User: A histidine sits among arginines on one face of my target, chorismate lyase from Moraxella. What suits that site?
Target: MSSSFCANSPTAVPKAPPKLQAFLTSKGSLTALLETHAHQALRVVVLHEGHALLNQHQKRLLSLPVHKPQLAWIRMVKLYGNSDDAWVMATSIFPLPTLTGALRRLRHLGRTPIGYVLFKGHRTLPHVRHYYHENSCHGRRTVYEYHGKKLLIDERFLPAFIDSLSA
Starting minibinder: MKEVIKEIIRMLKKIQKKLEKEGKLTPEIEEEYDEFMDLVKKNEDSLDYQKVNQLIEWDDVDQLKIVIEFFKNQLKKQ

Predicted complex (target, then binder):
């Protein structure tokens, strides 16, 4: 049974190289862990930011009515550590109802790593997480709850990051 | 750039006044924050957009005051 494990399951450790496990299973800011590993700030390249309709799978993950159309703000970025090739491909999905009140600012990230905002002050957030191994890359899909709203972050660890763990 | 920073300070003080009166975020205040963030992003070569993103909490008057002071200090450097 792939991809359906919750972050709260004590036996849901992903089947991944040991050095990658700490990054896959981190509860707080992945940005902070990556910056520590890189010994420098991450560089963010924004591939896309904009509105899109959620598909049924995304709605199920976010506990939204599957048969009701739902617009979201979708952000796709590459995170660069200390190598020429990107370390992480990250996709953030914010259903439009999530982008209200304190969370409305998430539309304004630009080149700011989401971890600087979401995990400010070393906070952790309630979440449900699913690990995957797709297209030869390990990754995770996490639904965070913040201010009573849900958002989805998909983080895929790219070959350059895996290589950096072997150095 | 002085005039852009002065406008930003006016916008933020307007938001502060409304936030203090309401005690919480409202759709009107959120729209004004959108305008503020868009203006900073439009000028990000001069206005350190990432630092603003790190400092601000839209529902926190004390953090908003810190951001206002950040821009007042930048105005002095102009």
């Amino acid at each position: 049974m792939s991809s359906s494990f919750c972050a709260n399951s004590p036996t849901a450790v992903p089947k991944a190289p040991p050095k990658l496990q700490a990054f896959l299973t981190s509860k707080g800011s992945l940005t902070a862990l990556l910056e520590t590993h890189a010994h420098q700030a991450l560089r963010v390249v924004v591939l896309h930011e904009g509105h899109a309709l959620l598909n049924q799978h995304q709605k199920r993950l976010l506990s939204l009515p599957v048969h009701k159309p739902q617009l979201a703000w979708i952000r796709m970025v590459k995170l660069y550590g200390n190598s020429d090739d990107a370390w992480v491909m990250a996709t953030s999905i914010f259903p439009l109802p999530t982008l209200t009140g304190a969370l409305r600012r998430l539309r304004h990230l630009g080149r700011t790593p989401i971890g600087y905002v979401l995990f400010k002050g070393h906070r952790t957030l309630p979440h449900v997480r699913h690990y995957y191994h797709e297209n030869s890359c390990h990754g995770r899909r996490t639904v965070y709850e913040y201010h009573g709203k849900k958002l989805l972050i998909d983080e895929r660890f790219l070959p350059a990051f895996i290589d950096s763990l072997s150095a | 750039m002085k005039e852009v920073i002065k406008e930003i300070i006016r916008m933020l003080k307007k938001i502060q006044k409304k936030l203090e009166k309401e005690g919480k975020l409202t759709p009107e205040i959120e729209e004004e924050y959108d305008e503020f963030m868009d203006l900073v992003k439009k000028n990000e070569d001069s206005l350190d957009y990432q630092k603003v993103n790190q400092l601000i909490e839209w529902d926190d008057v004390d953090q908003l005051k810190i951001v206002i002071e950040f821009f007042k200090n930048q105005l002095k450097k102009q």

Expert: In the starting model, the binder's second and third helices and nearby loops meet that histidine, H108, and its basic neighbors. All structures and outcomes here are model predictions, and experiments might disagree. Each mutant is compared with the parent, the best design so far.

User: Binder D34 lies against target R104 and H108, forming a salt bridge and a hydrogen bond, respectively. What does D34H do?

Expert: It scores far below the parent, with no reliable pose predicted. Histidine probably cannot replace the negative charge that pairs with R104.

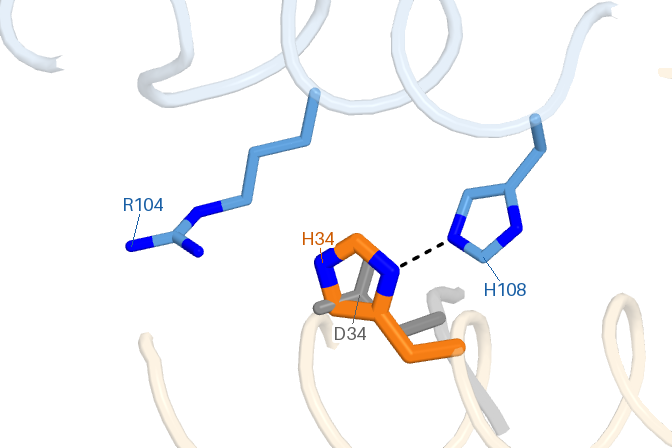
D34H beside target R104 and H108, with the old side chain gray, the new one orange and target residues blue. Dashes in these pictures mark polar contacts in a single prediction; only those that persist from model to model count as bonds in the text.

User: What about I56G, in a binder loop whose backbone hydrogen-bonds to target R105?

Expert: The mutant falls far below the parent. G56 keeps that bond and adds one to target K120, but contacts with target A102, E49 and T112 are lost elsewhere. Glycine may leave the loop too flexible.

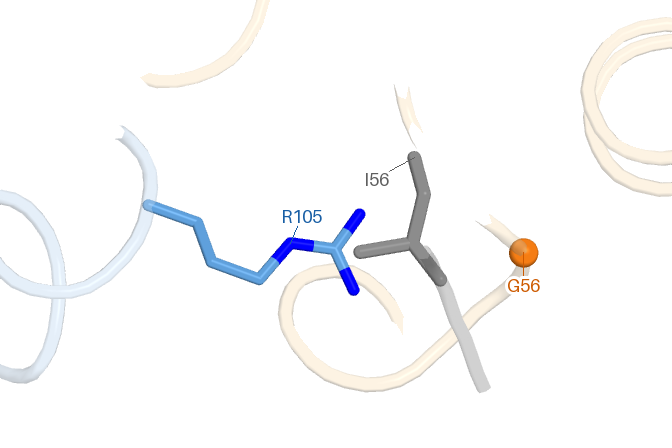
I56G with target R105.

User: Binder E30, in helix 2, forms a salt bridge with target R104 and a hydrogen bond to the G101 backbone. How does E30D fare?

Expert: Far below the parent. D30 still rests against R104 but loses both polar links, probably because it is one carbon shorter.

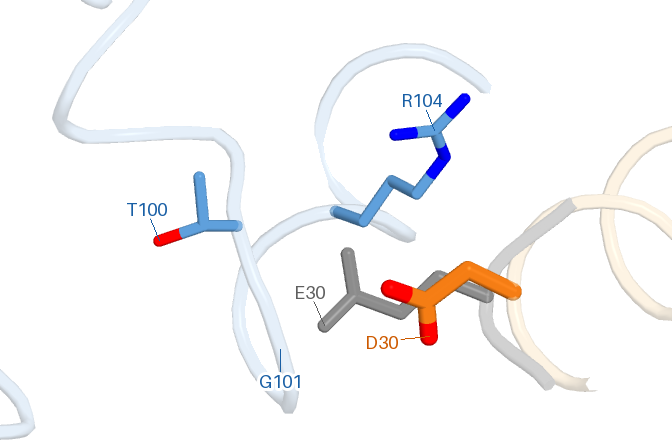
E30D with target T100, G101 and R104.

User: In helix 3, binder N53 hydrogen-bonds to target R105, T112 and the H108 backbone. And N53D?

Expert: It scores far below the parent and has no dependable placement. Aspartate lacks the amide's hydrogen-bond donor, which the H108 backbone likely requires.

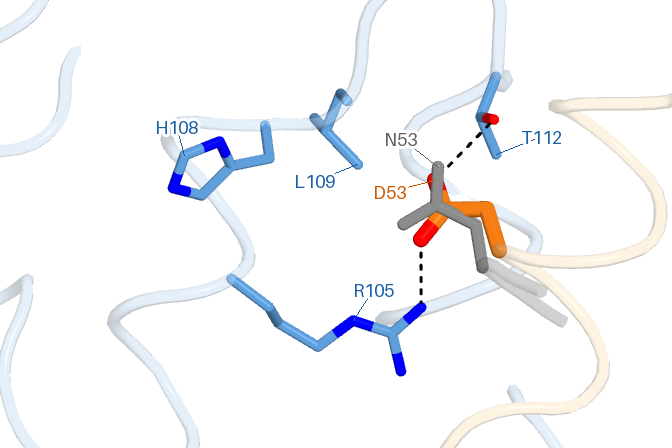
N53D with target R105, H108, L109 and T112.

User: E57R changes a binder loop residue that forms salt bridges with target K120 and R123. What happens?

Expert: This one lands far below the parent, leaving the pose uncertain. Removing the acid and adding a positive charge presumably turns attraction into repulsion.

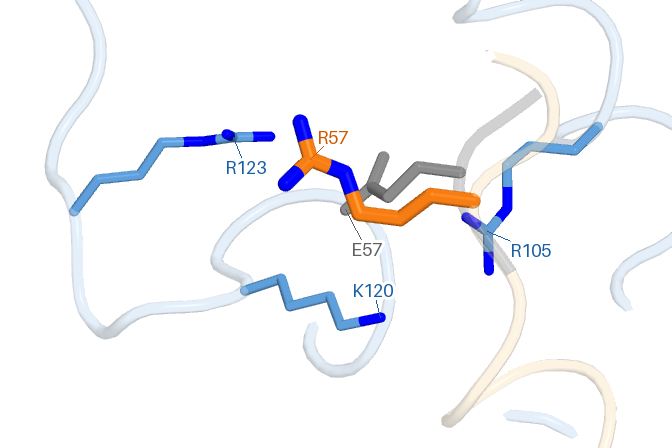
E57R with target R105, K120 and R123.

User: Binder L55, ending helix 3, hydrogen-bonds to target K120 through its backbone. How about L55M?

Expert: It scores below the parent. That bond survives, and binder N53 gains one to the target's L109 backbone, so the contacts do not explain the drop.

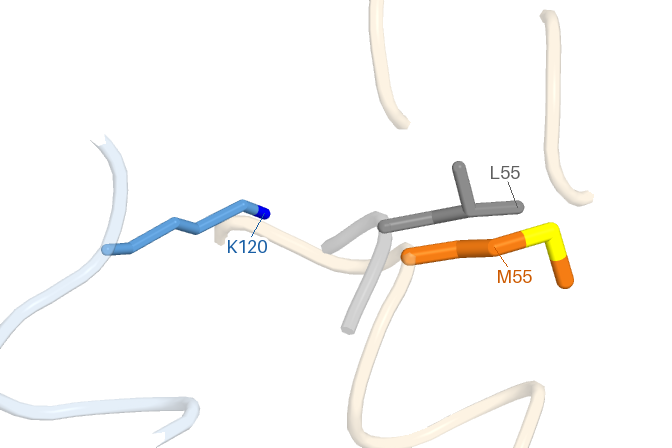
L55M with target K120.

User: Binder M37, in helix 2, rests against target H108. Where does M37R come out?

Expert: Far below the parent, without a trustworthy pose. A nonpolar contact gives way to a positive charge near target R104 and R105, probably a poor match.

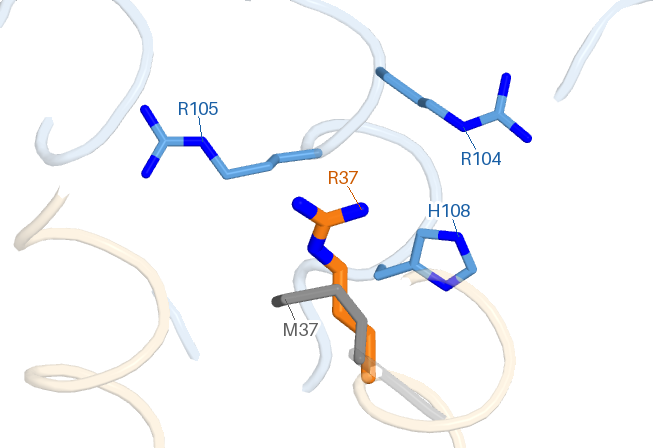
M37R with target R104, R105 and H108.

User: Does D34E alter the binder's pairing with target R104 and H108?

Expert: It scores below the parent. E34 keeps both interactions and binder E31 gains a salt bridge to R104, but binder E30 loses its bond to target G101. Together with D34H, this suggests that both charge and length matter.

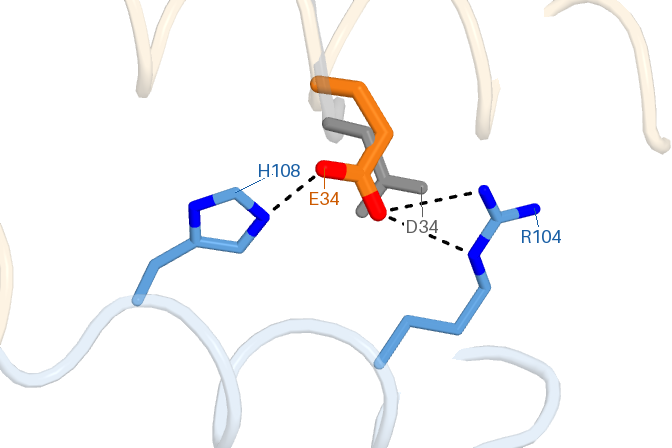
D34E with target R104 and H108.

User: What about E57D, at the binder's link to target K120 and R123?

Expert: The result is far below the parent. D57 reaches K120 but not R123, and binder L25, Y49 and Q50 lose packing contacts. Charge alone seems insufficient without glutamate's reach.

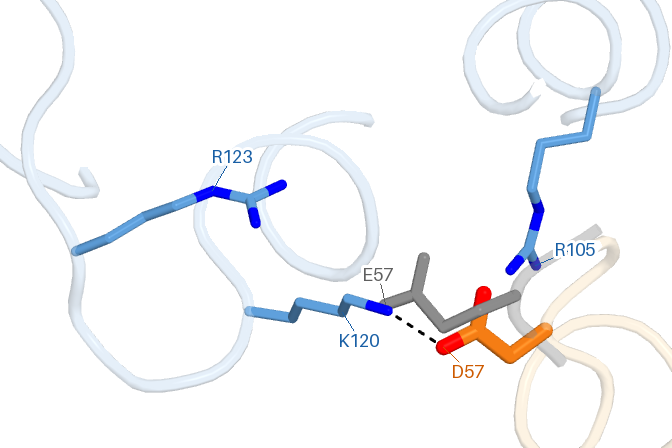
E57D with target R105, K120 and R123.

User: And L55Q, where the binder's backbone meets target K120?

Expert: It scores far below the parent, and no pose is predicted with confidence. Since methionine costs less, leucine's nonpolar side chain may support the binder's own fold.

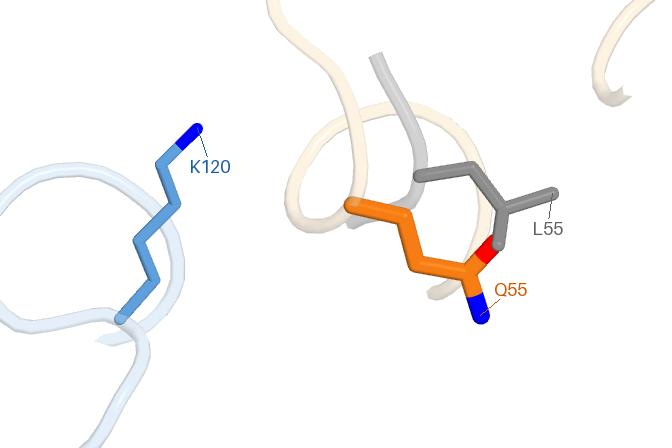
L55Q with target K120.

User: Binder D38, in helix 2, only grazes target H108. What does D38E do?

Expert: It scores about level with the parent, which stays unchanged. The longer E38 leans on H108 and hydrogen-bonds to it, apparently with little net benefit.

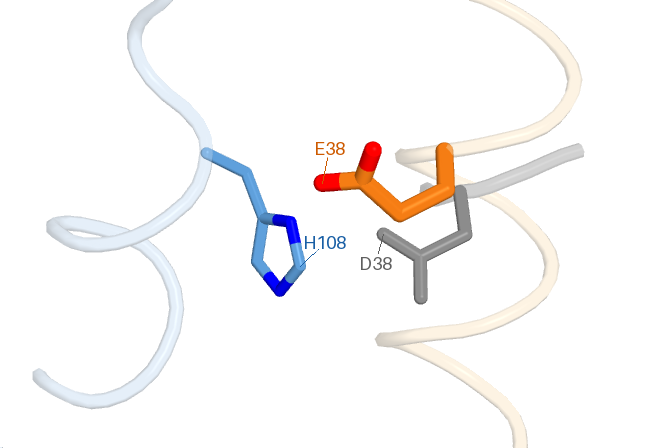
D38E with target H108.

User: How does E30Q fare, given the binder glutamate's links to target G101 and R104?

Expert: Below the parent. Q30 retains the G101 hydrogen bond and R104 packing but cannot form the salt bridge. Aspartate loses both polar links and costs more, so reach and charge each appear useful.

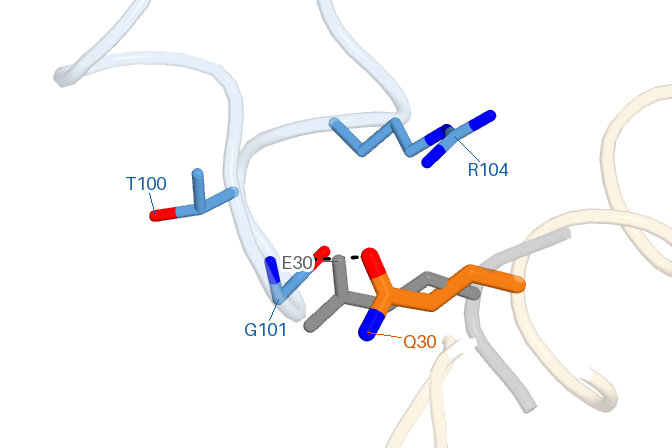
E30Q with target T100, G101 and R104.

User: What happens with E57L, at the binder acid facing target K120 and R123?

Expert: It drops far below the parent, with no credible placement. Leucine cannot form salt bridges, and all three substitutions here point to a need for a long acidic side chain.

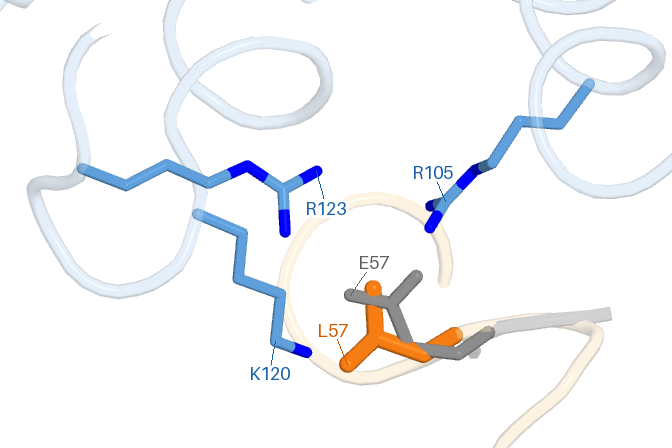
E57L with target R105, K120 and R123.

User: Binder Y49, in helix 3, lies against target H108 and hydrogen-bonds to its backbone. What about Y49E?

Expert: This mutant scores above the parent and takes its place. Binder E49 only brushes target residues H108 through T112, while binder N53 gains a bond to the L109 backbone. That bond also appears in lower-scoring mutants, so a likelier reason is added negative charge near target R111.

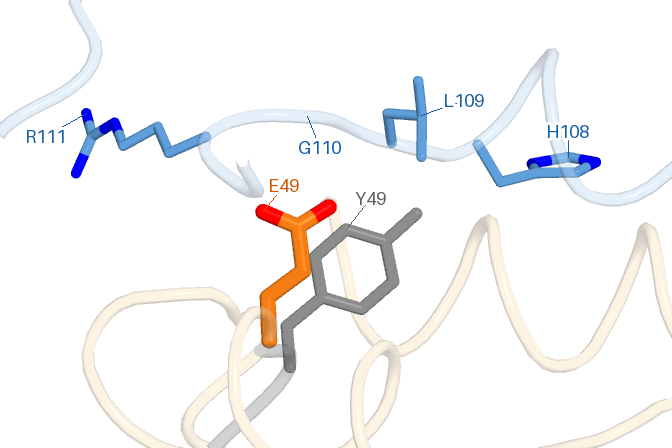
Y49E with target H108, L109, G110 and R111.

User: In that parent, binder loop residue E44 rests against target R111 and forms a salt bridge with it. How does E44F do?

Expert: It scores above the parent and is carried forward. F44 makes a backbone hydrogen bond to R111, and the salt bridges from binder positions 44 and 45 disappear. Binder S46 and E49 now nestle against R111, with E49 also touching target G110. The gain may come from this rearrangement, since the ring itself shows no clear packing against the target.

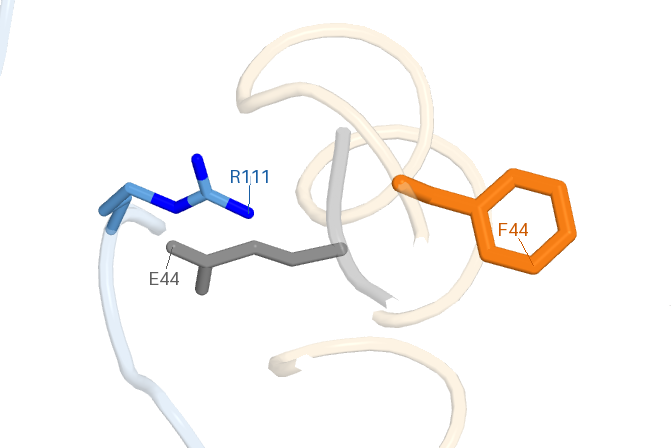
E44F with target R111.

User: Which design is best overall?

Expert: Y49E+E44F, which scores far above the start and has a confidently predicted interface. In it, binder E49 forms a salt bridge with target R111, and binder E57 pairs with target R105 and K120.
Final sequence: MKEVIKEIIRMLKKIQKKLEKEGKLTPEIEEEYDEFMDLVKKNFDSLDEQKVNQLIEWDDVDQLKIVIEFFKNQLKKQ

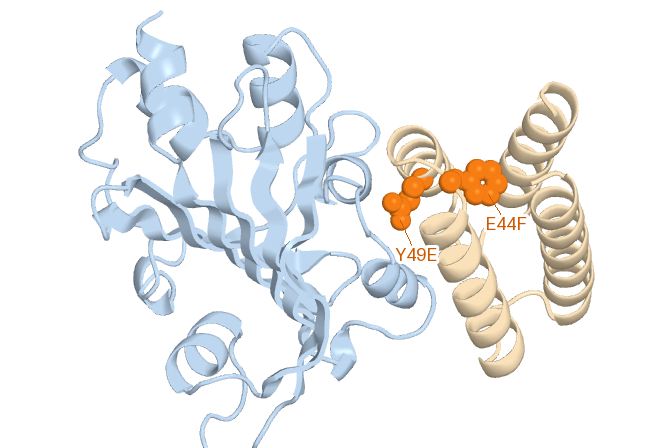
The final complex, with the target pale blue, the binder pale orange and the side chains that differ from the start as orange spheres.

User: So what does this target want from a binder?

Expert: The predictions favor acids of particular lengths facing its basic residues: glutamate at binder position 30 and aspartate at 34 for target R104, and glutamate at 57 for target K120 and its neighbors. Near target H108, they favor methionine at binder position 37 and asparagine's neutral amide at 53. Binder W58 also covers target R104, R105 and H108, though no substitution tests it. Around target R111, glutamate at binder position 49 is preferred, with phenylalanine at 44 alongside it.

The models argue for keeping binder L55 and I56, even though their hydrogen bonds use only the backbone. They disfavor arginine at 37 or 57, resizing or neutralizing the acids at 30, 34 and 57, and placing an acid at 53.